# Tuning an antibody Fv against a BolA/IbaG protein

An arginine in one of the target's helices was the most distinctive feature of this site: the starting antibody met it with two acidic side chains, a tyrosine and a backbone hydrogen bond. The target was a BolA/IbaG family iron-sulfur metabolism protein from Gammaproteobacteria, possibly just one domain of it. Every structure and outcome here was computed, and none was measured.

Target sequence: MDLAQLEAEMRSVLDAETVELQQDGNRLTVRVIAACFVGLNRVKRQQKVYAFLNDFIADGTLHAVSIKALAPEESI

Starting Fv: VH: QVKLVQSGAEVKKPGASVKVSCKASGYIFDDYALAWVRQAPGQGLEWIGEILPGFGIINYAQKFQGRATMTADTSTSTVYMELSSLRSEDTAVYYCARYEDDNDGMGVWGQGTTVTVSS VL: DIQMTQSPSSLSASVGDRVTITCQASQDVYGNLNWYQQKPGKAPKLLIYYTSNLASGVPSRFSGSGSGTDYTFTISSLQPEDIATYYCQQSWAIPETFGGGTKVEIK

A model of the two together, with the target as the first chain:
């Protein structure tokens, strides 16, 4: 799994102002700030992020994913 | 009213399995994630894992990977947690809890299911 | 895993006292820190999420603050109904982990 490529793809597709990825073995933490999250609840936001990760989950590269998906006005 | 109603108390022997159910009502089941959290007698809270039923996504704490199995039945709005190869230290109250829709807090809790593992 | 160290493990205070509970994470949780109240025989109840936000219906005498690894929960004026055990919980990384709890009693 190429984190730099994954970050670039997420930033481009989501038009995100922030994408931060931290990998610890087969666990990934994702922090994303993007306007596309405005009006979406937690699960809908997570779904948008999981769309980038499904292949890695399916092939066993990732076993657990923690997602923090924020609208720009929610970031600190 | 949002509610989580869990199955009744269980008494098991070491080496057995237990399956606890959690029936959700009063909200759109697929819009929320649920967690399982346990509490041994006189002890604190321990997160087991979470399930996003609408997408079939499950995250386990590594300690429970391979022993815990979470499933959901969207037609009945019910989640299940099965714990296998039980031992005495698995004696606890098992809670299901629903995450909020706009934060990562667990805002709605089931009443808890007591699981006792004794020989 | 992120370890959560909660202090004190127990305390006794009088009605009207200011009560302060601390929670230290073994690494930065970036404000993803929640507080729960649990009364004997009951499920936990969410009080505070994201460090300082009151959950719906929670009295304003409860508050939270902190950043990085160090977080604080405060009851500004202890009431009899606040007898409970209080837990911090980080929601930054899986597994989500809880502090050891603080039992609050009225003396």
């Amino acid at each position: 799994m190429d984190l730099a490529q994954l970050e670039a793809e997420m930033r481009s597709v989501l038009d995100a102002e922030t994408v931060e990825l931290q990998q610890d073995g087969n666990r990934l933490t994702v922090r994303v700030i993007a306007a596309c999250f405005v009006g979406l609840n937690r699960v809908k936001r997570q779904q948008k992020v999981y769309a980038f990760l499904n292949d890695f989950i399916a092939d066993g590269t990732l076993h657990a994913v923690s997602i923090k998906a924020l609208a720009p006005e929610e970031s600190i | 009213q949002v509610k989580l109603v869990q199955s009744g108390a269980e008494v098991k022997k070491p080496g057995a399995s237990v399956k606890v159910s959690c029936k959700a009502s009063g909200y759109i089941f697929d819009d929320y994630a649920l967690a399982w959290v346990r509490q041994a007698p006189g002890q604190g809270l321990e997160w087991i894992g979470e399930i996003l039923p609408g997408f079939g996504i499950i995250n386990y704490a590594q300690k429970f990977q391979g022993r815990a199995t979470m499933t959901a039945d969207t037609s009945t709005s019910t989640v299940y947690m099965e714990l296998s190869s039980l031992r005495s230290e698995d004696t606890a109250v098992y809670y299901c809890a629903r995450y909020e829709d706009d934060n990562d807090g667990m805002g709605v809790w089931g009443q808890g299911t007591t699981v006792t593992v004794s020989s | 895993d992120i370890q959560m160290t909660q202090s004190p493990s127990s305390l006794s205070a009088s009605v009207g006292d200011r009560v302060t509970i601390t929670c230290q994470a073994s690494q930065d949780v970036y404000g993803n820190l929640n507080w729960y109240q649990q009364k004997p025989g009951k499920a936990p109840k969410l009080l505070i999420y994201y460090t300082s936000n009151l959950a719906s219906g929670v009295p304003s005498r409860f508050s939270g603050s902190g950043s990085g690894t160090d977080y604080t929960f405060t009851i500004s004026s202890l009431q009899p109904e606040d007898i409970a055990t209080y837990y911090c919980q980080q929601s930054w990384a899986i597994p989500e982990t809880f502090g050891g709890g603080t039992k609050v009693e009225i003396k």

Numbering runs sequentially along each chain, and the antibody's residues are marked heavy or light. The heavy chain covered the helical side of the site, from that arginine, target R42, to target Y50, while the light chain lay on the strands around target S66 and K68. Each round mutated the best design so far, the incumbent, and was judged against it.

## Round 1: heavy D31L

Heavy D31, in CDR-H1, only grazed target N41, V43 and K44 before it became leucine. The variant was a far poorer predicted binder. It had no reliable pose, so there were no new contacts to read. The aspartate may have mattered through its negative charge, which would suit the basic surface around target K44 even without close contact.

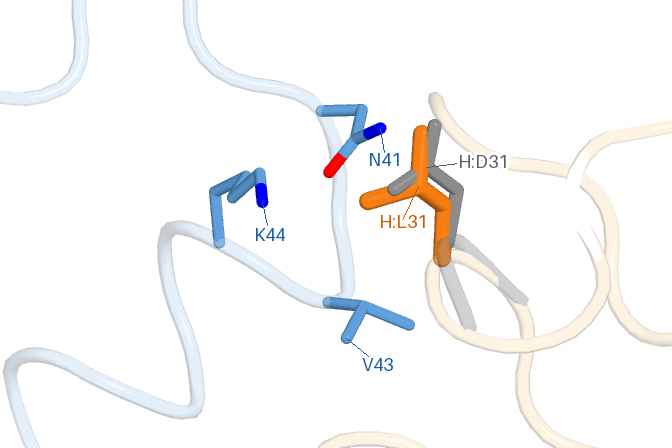
Heavy D31L overlaid on the earlier design's pose near target N41, V43 and K44, with the old side chain gray, the new one orange and target residues blue. Here and below, any dashes link polar atoms that lie close in one sampled model; some don't hold up in repeat predictions, and the text doesn't count them.

## Round 2: light S91A

Light S91, in CDR-L3, hydrogen-bonded to target K68 through its backbone. Changing it to alanine gave a better predicted binder, which became the incumbent. The bond survived, since it never needed the hydroxyl, and light I94 gained packing against target V65. The loop may have settled a little differently.

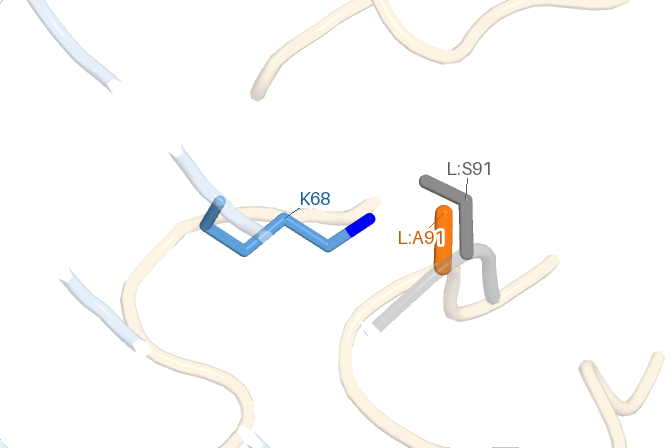
Light S91A beside target K68.

## Round 3: heavy I57W and N59V

In CDR-H2, heavy I57 rested against target Y50, and heavy N59 hydrogen-bonded to both Y50 and the backbone of target V65. With tryptophan and valine in their places, the Fv was a far poorer predicted binder. The tryptophan still lay against Y50, but the valine, which has no polar side-chain atoms, merely brushed V65. Losing the two hydrogen bonds was a plausible cause, though the tryptophan's bulk could also have contributed.

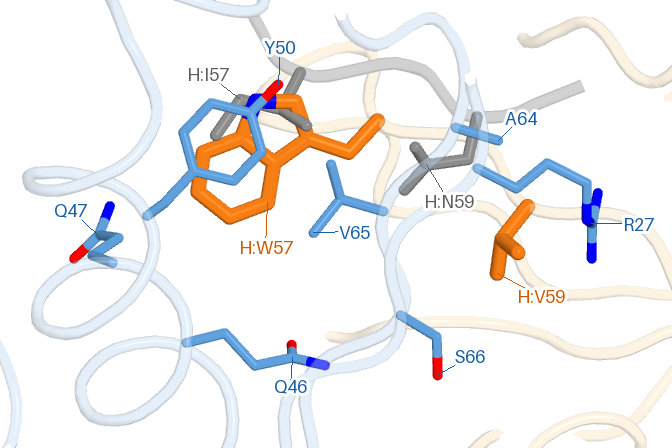
Heavy I57W and N59V with target residues including Y50, A64 and V65.

## Round 4: light Y30I

This mutation replaced a CDR-L1 tyrosine that hydrogen-bonded to target Q22. The result was neither a better nor a poorer predicted binder, and the incumbent stayed. Isoleucine gave up the bond and just reached target R31. The bond was probably worth little, as is common where water can take over as a partner.

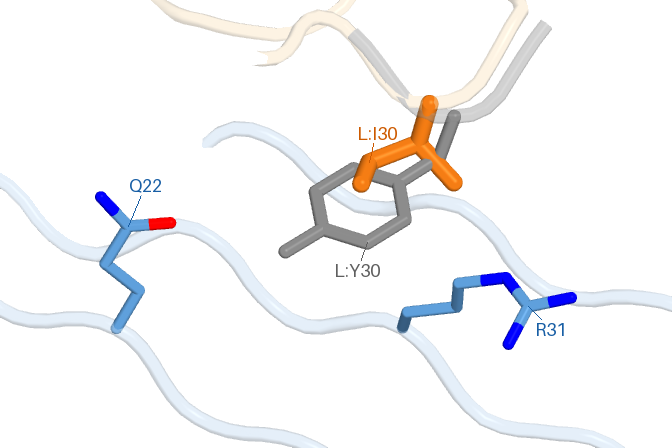
Light Y30I near target Q22 and R31.

## Round 5: heavy D31K

Heavy D31, in light contact with target N41 and V43, was next changed to lysine. A far poorer predicted binder resulted, again without a dependable pose. Reversing the charge near target R42 and K44 could have caused repulsion, but leucine had fared badly too, so losing the aspartate may have been enough.

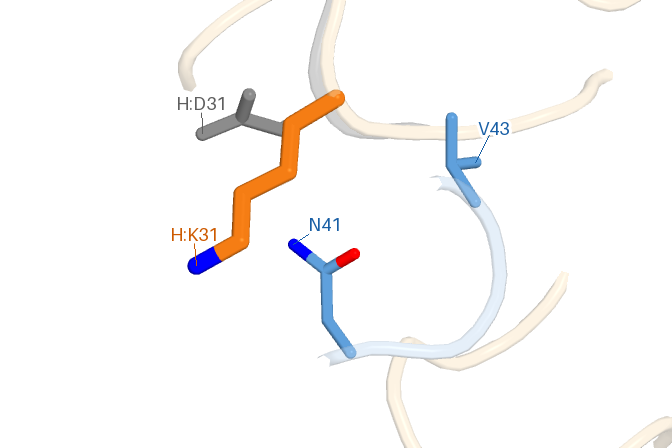
Heavy D31K overlaid on the earlier design's pose near target N41 and V43.

## Round 6: heavy I57L and light I94K

Heavy I57 lay against target Y50. Light I94 packed along target A64, V65 and S66 and made a backbone hydrogen bond to target R27. Leucine and lysine, respectively, made a far better predicted binder, and both mutations were carried forward.

Leucine kept the Y50 contact, and heavy F55 joined it there. Lysine retained packing only on S66 and brought its positive charge close to target R42. The salt bridge from heavy E50 to R42 disappeared, as did the hydrogen bond from heavy N59 to Y50. Closer hydrophobic packing around Y50 may have helped, but these contacts did not explain so large a gain, and neither mutation was tested alone.

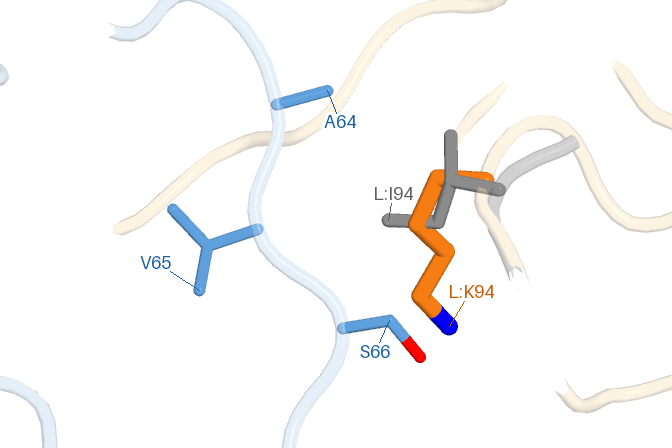
Light I94K beside target A64, V65 and S66.

## Round 7: heavy D31T

Threonine took the place of heavy D31, which still skimmed target N41 and V43. This was a poorer predicted binder, though by less than the leucine and lysine variants had been in their rounds. Threonine made the same faint contacts as aspartate. A small polar residue therefore seemed able to preserve the pose without supplying whatever the carboxylate added.

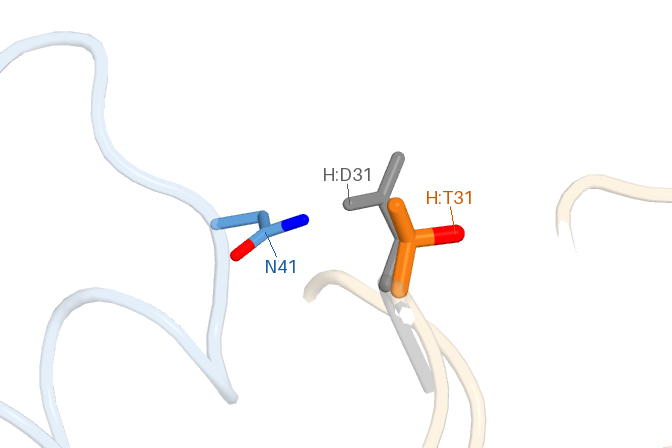
Heavy D31T near target N41.

## Round 8: heavy L57P

Heavy L57, seated against target Y50, became proline. The change produced a far poorer predicted binder. Proline held no consistent contact, and the interface shifted: heavy I58 moved onto Y50, heavy F55 traded target Q47 for N54, and light W92 lost its contacts with target Q22 and R31. Heavy E50 regained its salt bridge to target R42, which did not compensate. Proline's short ring and restricted backbone probably reshaped CDR-H2.

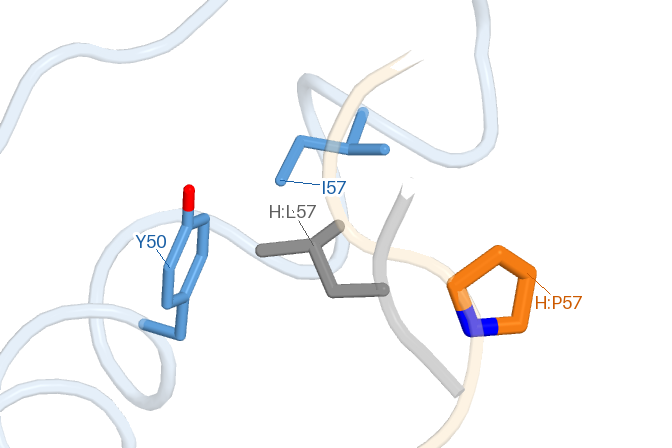
Heavy L57P with target Y50 and I57.

## Round 9: light N32Y

Light N32, in CDR-L1, by now scarcely reached target K68. The tyrosine variant was a better predicted binder and took over as incumbent. The new side chain packed against K68. An aromatic ring suits a lysine's long aliphatic stem, and that added contact was the likely source of the gain.

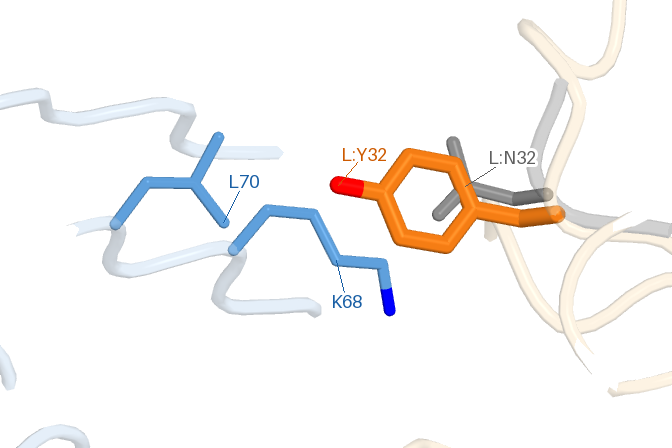
Light N32Y beside target K68 and L70.

## Round 10: heavy D30L

Heavy D30, which made only glancing contact with target V43, became leucine. The variant was about as good a predicted binder as the incumbent and was not kept. Leucine touched V43 just as lightly. The same substitution had been very costly at heavy 31, so any benefit from negative charge in this loop appeared to depend on exactly where it sat.

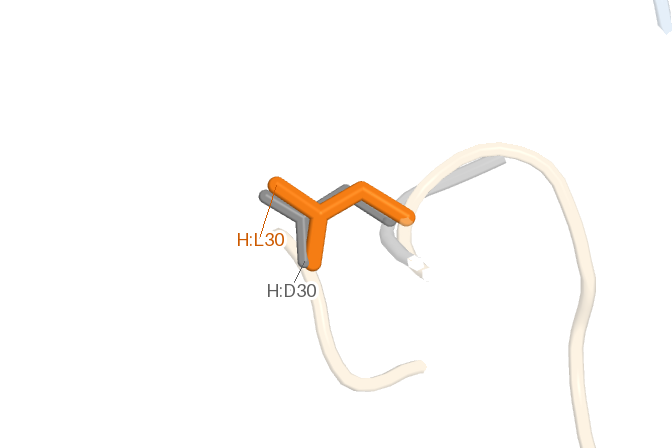
Heavy D30L, with no target residue close enough to be drawn.

## Round 11: heavy E50P

Heavy E50, at the start of CDR-H2, was only fleetingly in touch with target R42 when it was changed to proline. That made a far poorer predicted binder. Proline had no lasting target contact. Light W92 lost its hold on target Q22 and its backbone bond to target S66, while light K94 picked up hydrogen bonds to S66 and the backbone of target V65. Such distant changes suggested that proline had distorted the heavy strand and altered how the Fv sat.

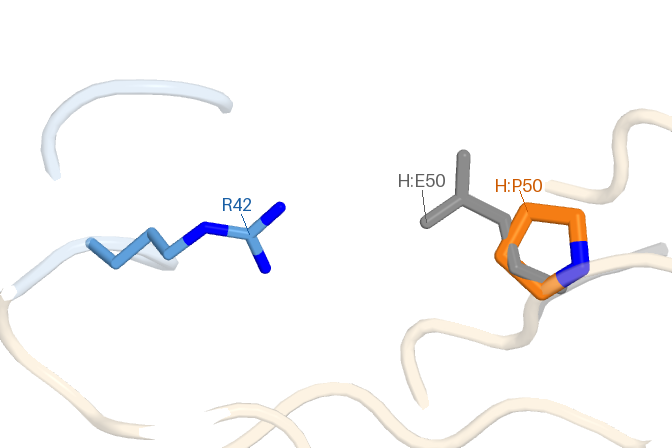
Heavy E50P near target R42.

## Round 12: light W92Q

Light W92 spread across target Q22, T29, R31 and K68, hydrogen-bonding to Q22 and, through its backbone, to target S66. Glutamine here yielded a poorer predicted binder. It made only slight contact with T29, S66 and K68. Light Y30 also lost its bond to Q22 and heavy N59 its packing on target A64, although light K94 gained a backbone bond to S66. The broad indole probably covered these strands in a way a slim polar side chain could not.

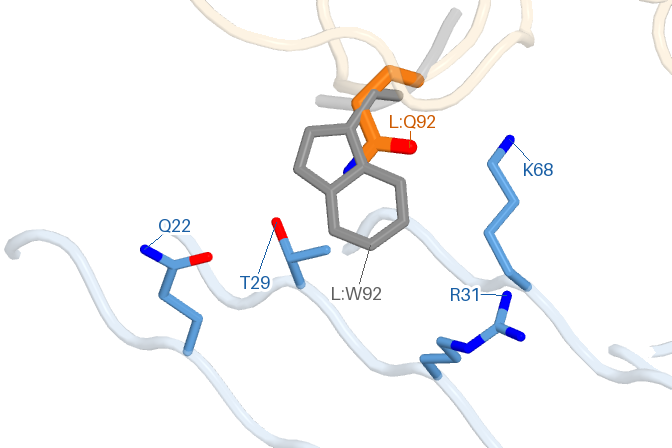
Light W92Q with target Q22, T29, R31 and K68.

## Round 13: heavy E50D

Heavy E50, at the fringe of target R42, was shortened to aspartate. As a predicted binder the variant was level with the incumbent, which remained. Aspartate made no stable target contact, heavy L52 gained packing on target V43, and light K94 no longer sat close to R42. Direct contact from this position thus looked dispensable, pointing to backbone distortion or lost charge as proline's problem.

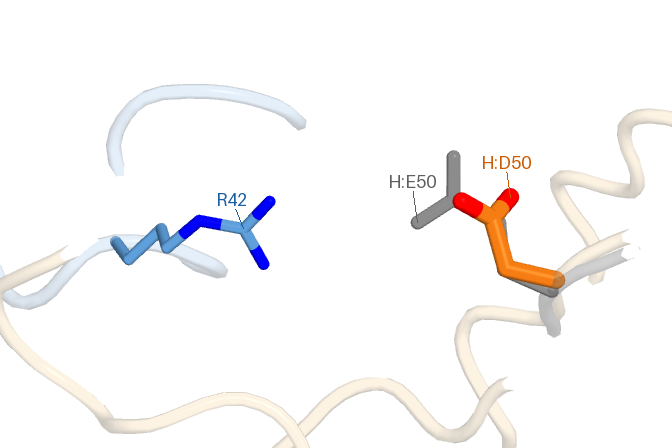
Heavy E50D near target R42.

## Round 14: heavy D31H and light Y30N

Heavy D31, which brushed target N41, V43 and K44, became histidine, and light Y30, hydrogen-bonded to target Q22, became asparagine. Together they gave a poorer predicted binder. Histidine grazed only N41 and V43, asparagine just touched target R31, and light W92 stopped packing on Q22. Earlier rounds made the histidine the likelier cause, but the pair could not be separated.

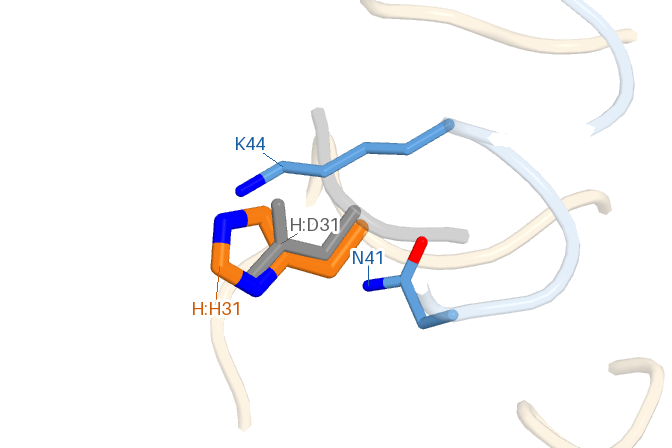
Heavy D31H near target N41 and K44.

## Round 15: light A91S

Light A91, bonded through its backbone to target K68, was returned to serine. The revertant was an essentially equivalent predicted binder, so alanine stayed. The backbone bond persisted, with new packing of heavy F55 on target Q46 and light P95 on target R27. Alanine's earlier advantage may have depended on neighbors that had since changed.

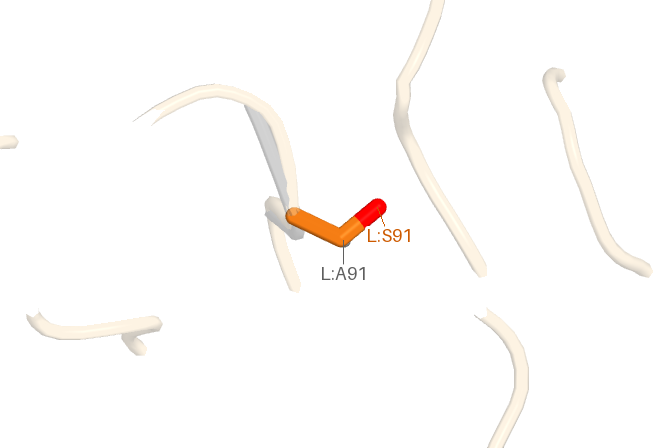
Light A91S, with no target residue close enough to be drawn.

## The resulting design

The best design was the incumbent from round 9, carrying heavy I57L and light N32Y, S91A and I94K. It was a far better predicted binder than the starting Fv, with a confidently modelled interface. That model again showed heavy N59 hydrogen-bonded to target Y50, along with a salt bridge from light D1 to target R27.

Final Fv: VH: QVKLVQSGAEVKKPGASVKVSCKASGYIFDDYALAWVRQAPGQGLEWIGEILPGFGLINYAQKFQGRATMTADTSTSTVYMELSSLRSEDTAVYYCARYEDDNDGMGVWGQGTTVTVSS VL: DIQMTQSPSSLSASVGDRVTITCQASQDVYGYLNWYQQKPGKAPKLLIYYTSNLASGVPSRFSGSGSGTDYTFTISSLQPEDIATYYCQQAWAKPETFGGGTKVEIK

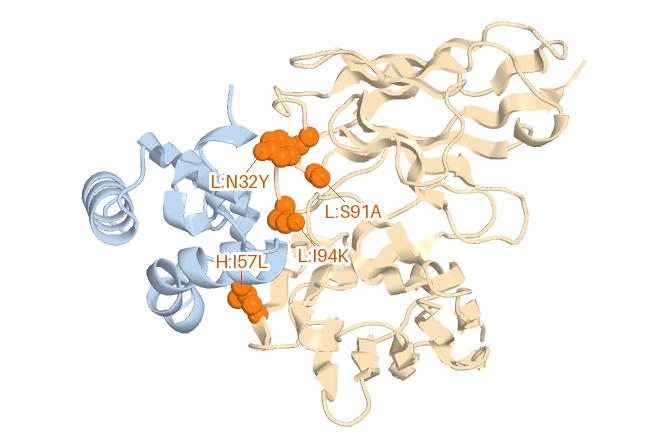
The whole final complex, with the target pale blue, the binder pale orange and the side chains that differ from the start as orange spheres.

## What this target wants from a binder

On the strands, the predictions favored aromatic cover: tryptophan at light 92 across target Q22, T29, R31 and K68, and tyrosine at light 32 against K68. Light 91 bonded through its backbone and accepted alanine or serine. Around target Y50, they favored hydrophobic packing from heavy F55 and L57, with heavy N59 hydrogen-bonding to Y50 and the target V65 backbone. Heavy L57 and light K94 were supported only as a pair.

Target R42 was held by heavy Y99, the backbone of heavy D101, and heavy D104, which also formed a salt bridge with K68. These residues were never mutated, so their importance rested on the structures alone. The predictions also favored aspartate at heavy 31 despite its faint contacts, whereas heavy 30 and light 30 each tolerated an aliphatic replacement.

The changes they disfavored were replacing heavy D31, especially with leucine or lysine, putting proline at heavy 50 or 57, combining heavy I57W with N59V, and trading light W92 for glutamine.